A glutamate surrounded by aromatic and aliphatic side chains marks the site we are looking at on PncC, a bacterial nicotinamide-nucleotide amidohydrolase. It sits on a helix with a strand running alongside, and our binder, a nanobody, reaches across both. The structures here are computed rather than measured, so take every effect on binding as a prediction.

Here is the target: MPSLKQMASPIGGLLKERGQTVSVSESATGGLISAALLSLPGASTYFVGGATVYTQIARRGILRFNDAQVQMQGSTEQYATLAAATIREILGTDWAIGESGAAGPGGNRYGNPAGYVALAVVGPSSATRVLQTDNDDREKNMWIFAQFALELLYDTVRES

And here is the starting nanobody: EVQLVESGGGLVQPGGSLRLSCAASGFTFSDYGMSWVRQAPGKGLEWIGRIFKFGAAFYNPSLESLVTISRDNSKNTLYLQMNSLRAEDTATYYCARPPRFGDGNNRLDADYWGQGTTVTVSS

Predicted starting complex, target first:
Amino acid sequence: MPSLKQMASPIGGLLKERGQTVSVSESATGGLISAALLSLPGASTYFVGGATVYTQIARRGILRFNDAQVQMQGSTEQYATLAAATIREILGTDWAIGESGAAGPGGNRYGNPAGYVALAVVGPSSATRVLQTDNDDREKNMWIFAQFALELLYDTVRES
Amino acid sequence: EVQLVESGGGLVQPGGSLRLSCAASGFTFSDYGMSWVRQAPGKGLEWIGRIFKFGAAFYNPSLESLVTISRDNSKNTLYLQMNSLRAEDTATYYCARPPRFGDGNNRLDADYWGQGTTVTVSS
């Protein structure tokens, strides 16, 4: 697995070059996306902040979701987009990442097996992606999901 | 012109190790994830794993203990390390380039394929 610095170096450089900022809403990754983004010297230039939004209590308390949003199905591109859009507005950043998935060893209550993640990037342009690793190793999946999220962010920012 | 050229195949004894290479040219290698796929004689394609452009890799769970995928973006080269080889690992091994912006759900989705390199594990 690449280091936190290796995962973030391409997107950190690009955001610095453009003078743009990013925020993060994480679930299954547990804060690894945020840890990677802040691992580079000078990260406060582009990384404003992140939240681990793991439970419905966190959706309400951190993201200020209403009742319908709290009940929204996790591990979907729709939820990841809402989470990204919400943290982006709360923190006032140019870009945001939303992440929701099932790291394992069990699947989620929505029928997704372990190793499934939905990702969104929201900002001047938007994108979503899904990944199925077919692996139930929780920590491996957390790292893979974080890497995939940062690659989606890089691709989306670069192509904007 | 995009080219993917595998090398390093050959005859190896059971329990042995082998490292395959895939030399890439005609595109910006560091912009793409890459995959390894194999085909045993008389069988369909079996996905081995994928490596993201920035170095994380994930694998077919049935093969994960036997293989490691790596890349060297400065050399435009993809690698497959295989250990503890068995007769059932006899196959033609292909490198493949998935679509740049495609979803990660389709294991065998690729824009370009190499010609393959043959590995024979002989007891």

Numbering runs sequentially along each chain, with no antibody scheme, which makes that target glutamate E151. The binder's CDR2 lies against the helix carrying it, while CDR3 stretches from the helix's end to the neighboring strand.

We begin in CDR1 with D31N, which replaces an aspartate that forms a salt bridge with target R158. This candidate is predicted to bind far worse than the start. It yields no reliable pose, but since asparagine keeps the shape and drops the charge, the lost attraction is the likely cause.

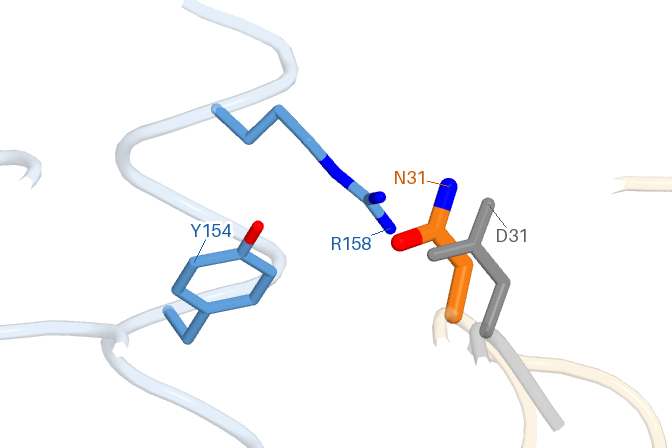
D31N is shown near target Y154 and R158, with the old side chain in gray, the new one in orange and target residues in blue. Throughout, dashed lines are the polar contacts of just the one model drawn; only those that persist from model to model count as bonds in the text.

G55E changes a CDR2 glycine that only grazes target P2. Predicted affinity decreases. The binder cannot be placed with confidence, so we can only suspect that the loop needs glycine's flexibility or has no room for a charged side chain.

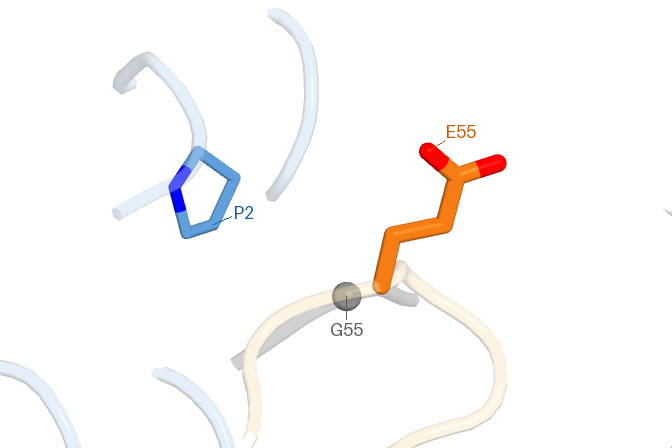
G55E is shown beside target P2.

F58L, also in CDR2, replaces a ring resting against target L131, T133 and I144. The substitution is predicted to impair binding. No dependable pose emerges; perhaps the shorter, branched leucine cannot span this patch.

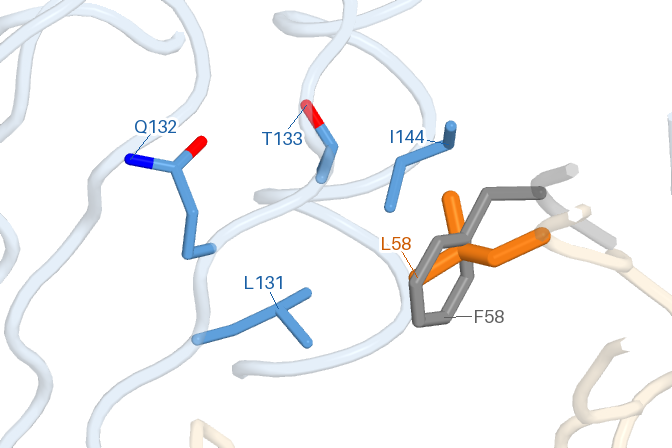
F58L appears with target L131, Q132, T133 and I144.

In CDR3, G104A adds a methyl group to a glycine whose backbone hydrogen-bonds to that of target V130. This is expected to enhance affinity, and the candidate becomes the running best. Alanine gives up that bond and brushes target L131 and F148, while binder A56 gains a backbone hydrogen bond to target Q147 and binder N105 bonds to the backbone of target Q132. The benefit may come from how the loops settle as much as from the methyl itself.

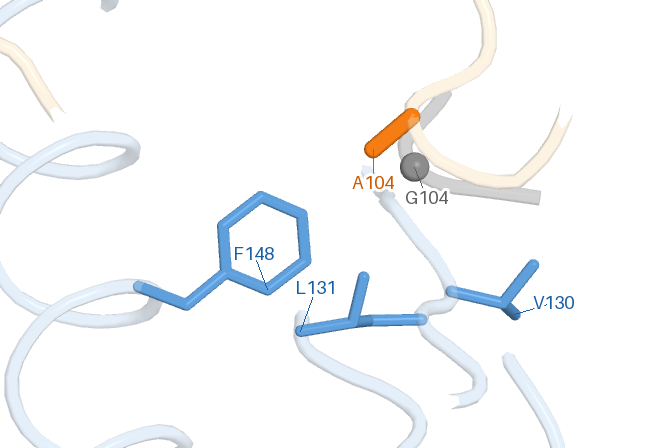
G104A is shown with target V130, L131 and F148.

On that background, A56G trims the CDR2 alanine that lies against target P2 and Q147 and hydrogen-bonds to the latter. The candidate is superior by the score, so the running best now carries G104A and A56G. Glycine only skims those two residues, and nearby contacts shift: target Y154 gains a hydrogen bond with binder D31 and packs against binder K53 in place of F54. A more flexible CDR2 may allow a better overall fit.

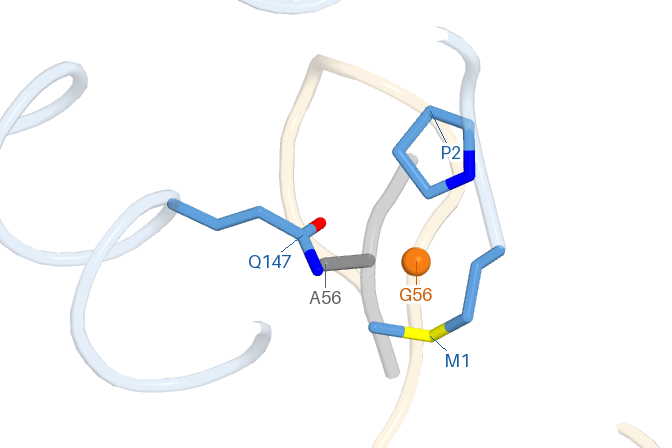
A56G appears alongside target M1, P2 and Q147.

A104V enlarges the CDR3 alanine, which by now sits against target F148. Predicted affinity is about the same, and we keep alanine. Valine reaches both L131 and F148 on the target, but the added contact apparently brings no net benefit.

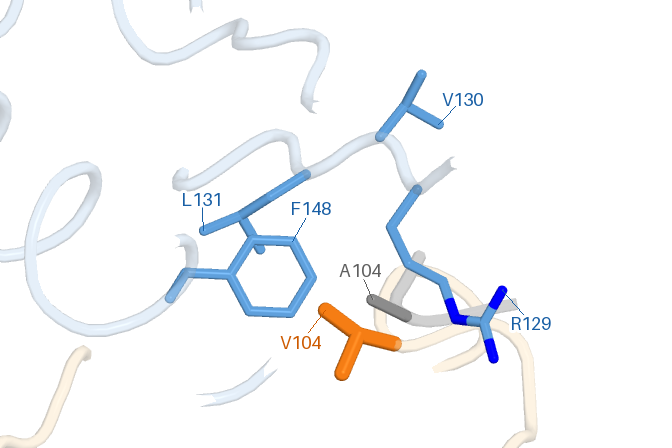
A104V is shown among target R129, V130, L131 and F148.

A104F puts a whole ring in place of that same methyl beside target F148. By the score, this candidate is roughly level with the running best, which stands. The ring lies against target R129 and F148, suggesting that there is room for bulk here but little reward for it.

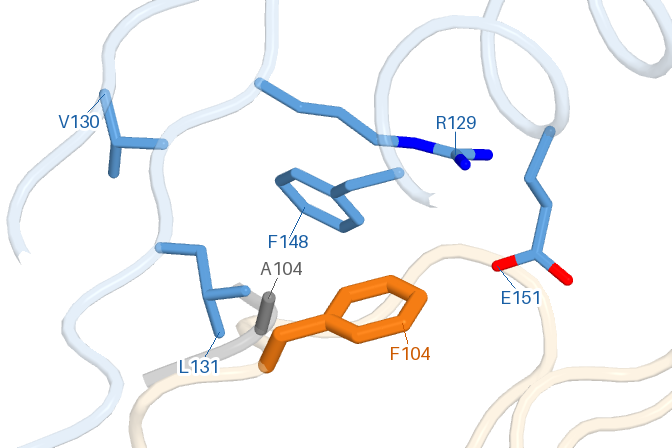
A104F appears with target R129, V130, L131, F148 and E151.

Back in CDR1, G33K replaces a glycine in faint contact with target E151. Predicted affinity decreases sharply. Despite its opposite charge, lysine hardly engages the glutamate, and binder F54 loses contact with target M7. A long side chain may crowd the neighboring loops.

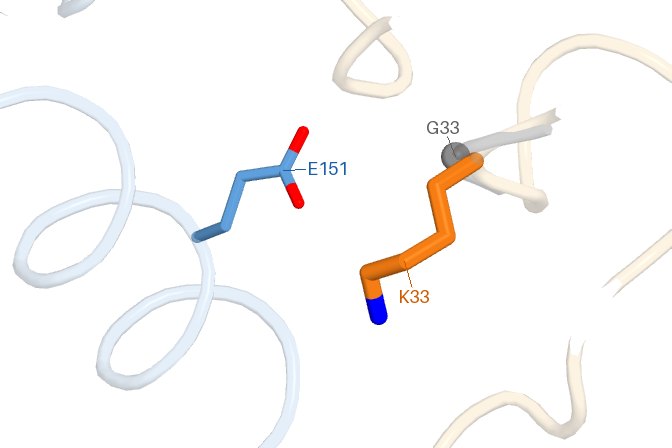
G33K is shown next to target E151.

F52H alters the CDR2 phenylalanine nestled among target I144, Q147, F148 and E151. It is expected to reduce affinity greatly. There is no trustworthy pose for this candidate, but histidine is smaller and more polar, and probably covers this largely nonpolar surface poorly.

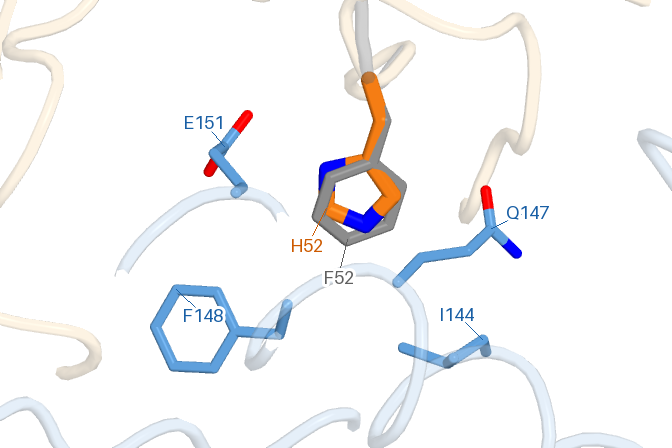
F52H is laid onto the earlier design's pose, with target I144, Q147, F148 and E151.

G33R brings arginine to the CDR1 glycine at the fringe of target E151. The candidate is predicted to bind far worse. Arginine does form a salt bridge with E151, which shows that an attractive contact need not improve a design. With lysine and arginine both costly, the position seems to need a small residue, or at least one without a positive charge.

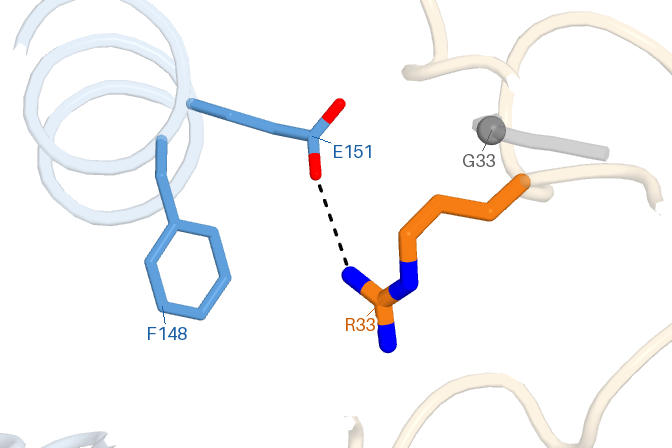
G33R is shown with target F148 and E151.

F101I replaces a CDR3 ring that fits among target A127, L152, D155, T156 and E159. This is predicted to impair binding severely. Isoleucine leaves those partners and leans on target R129, so a broad, flat side chain is probably needed to fill the space between strand and helix.

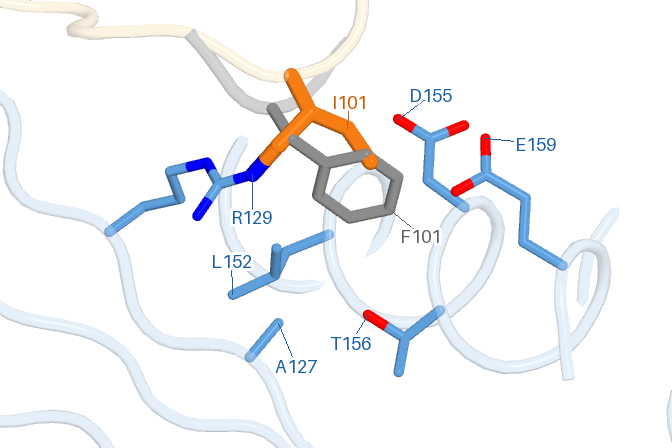
F101I appears with target A127, R129, L152, D155, T156 and E159.

With F52N, a small amide replaces the CDR2 ring that covers target I144, Q147, F148 and E151. The result is far inferior by the score. As with histidine, the pose is uncertain, and together the two candidates point to a need for a large hydrophobic side chain here.

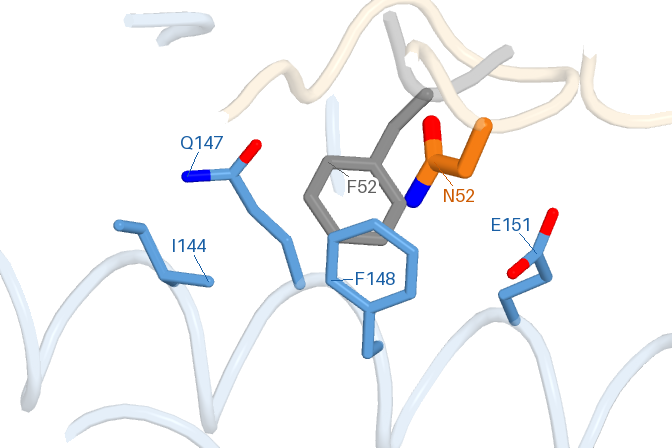
F52N is shown with target I144, Q147, F148 and E151.

D103Q changes a CDR3 aspartate that has no consistent contact with the target. Predicted affinity decreases steeply. Glutamine just brushes target V130, and binder F54 loses its packing against target M7 and Q147. The local contacts do not explain so large an effect; the aspartate may help hold the loop in shape.

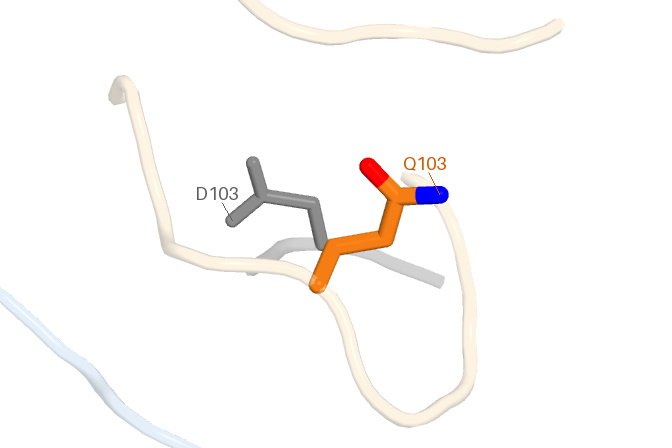
D103Q is shown alone, with no target residue near enough to draw.

A104G removes the methyl that meets target F148, restoring the starting glycine while keeping A56G. This candidate is predicted to bind worse, so alanine stays. The backbone hydrogen bond to target V130 returns, but the F148 contact goes, as does the packing of binder N105 on target L131. Since alanine, valine and phenylalanine fare alike, having a nonpolar side chain seems to matter more than its size, whether for packing or for restraining the loop.

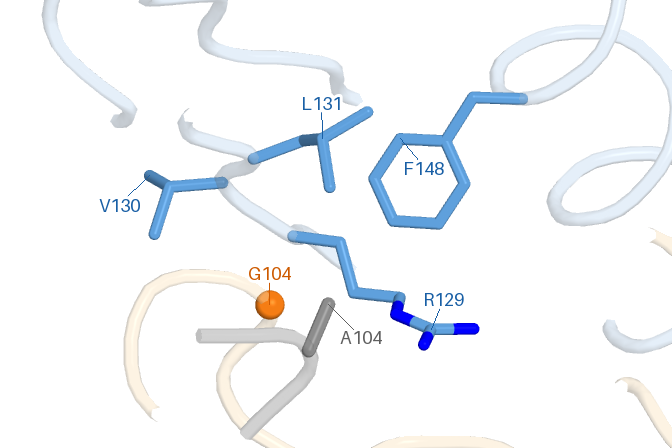
A104G appears with target R129, V130, L131 and F148.

Further along CDR3, R107Y replaces an arginine that hydrogen-bonds to the backbone of target Q132 and pairs with target D134. The substitution is expected to reduce affinity by a wide margin. Tyrosine preserves the hydrogen bond but cannot make the salt bridge, which implicates the charge pair.

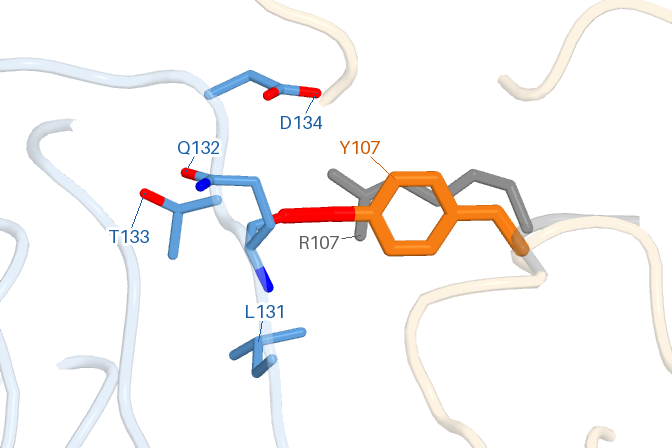
R107Y is shown along target L131, Q132, T133 and D134.

F58M exchanges the CDR2 ring, which in the running best contacts target L131 and I144, for a flexible chain. Predicted binding is essentially unchanged, and phenylalanine is retained. Methionine settles against target L131 and T133. It may adapt to the patch better than branched leucine, although the two are tested on different backgrounds.

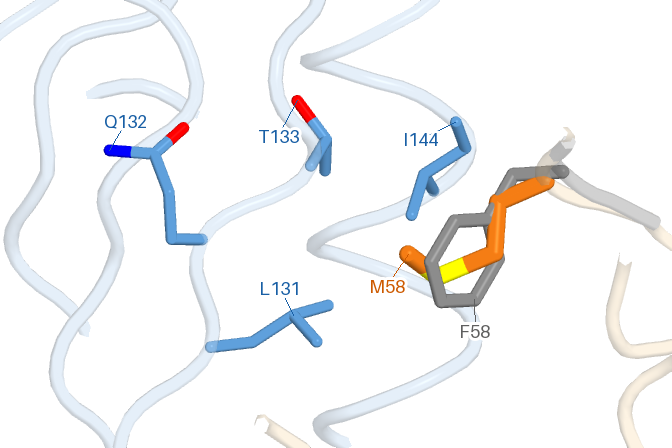
F58M appears with target L131, Q132, T133 and I144.

K53L replaces a CDR2 lysine that lies along target Y154 and forms a salt bridge with target D155. Predicted affinity increases greatly, making this the running best. Leucine packs against target P10, E151 and Y154, with a backbone hydrogen bond to E151. Elsewhere, binder D31 trades its salt bridge with target R158 for a backbone hydrogen bond and packs against target Y154, while binder P99 gains a backbone hydrogen bond to target R129. Covering this patch with a nonpolar side chain, along with those adjustments, probably outweighs the lost charge pairs.

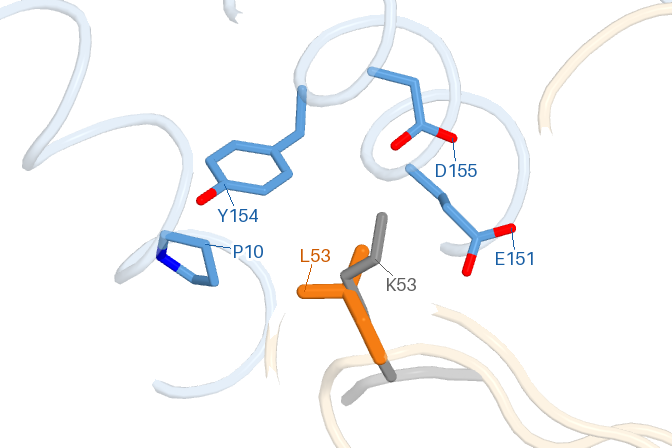
K53L is shown with target P10, E151, Y154 and D155.

The best design overall therefore carries K53L, A56G and G104A. It is predicted to bind far better than the start, and its interface is modeled with confidence.

Its sequence is: EVQLVESGGGLVQPGGSLRLSCAASGFTFSDYGMSWVRQAPGKGLEWIGRIFLFGGAFYNPSLESLVTISRDNSKNTLYLQMNSLRAEDTATYYCARPPRFGDANNRLDADYWGQGTTVTVSS

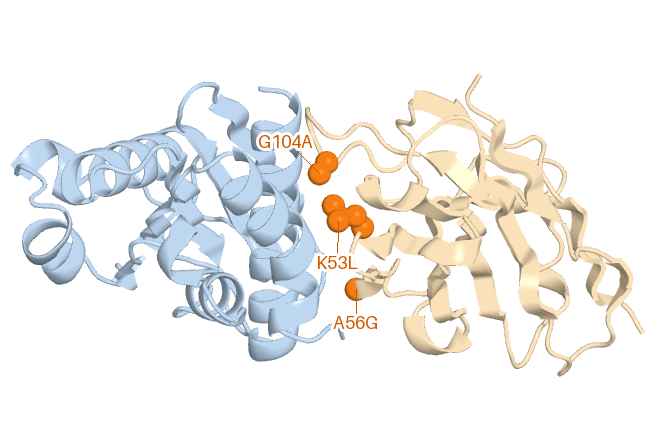
The whole final complex is shown with the target in pale blue, the binder in pale orange and the side chains that differ from the start as orange spheres.

So what does this target want from a binder? The predictions favor hydrophobic cover for the helix around target E151: phenylalanine at binder positions 52 and 101, leucine at 53, and phenylalanine or methionine at 58. They favor glycine at 33, 55 and 56, and a nonpolar side chain at 104, where alanine is enough. Around that core, they favor arginine at binder position 107 facing target D134, aspartate at 31 near target Y154 and R158, and aspartate at 103, even without a steady partner.

The things to avoid in the binder are polar replacements at 52, smaller branched side chains at 58 and 101, long charged ones at 33 and 55, and loss of charge at 31, 103 or 107. Near target E151, the predictions reward a close nonpolar fit more than an opposing charge.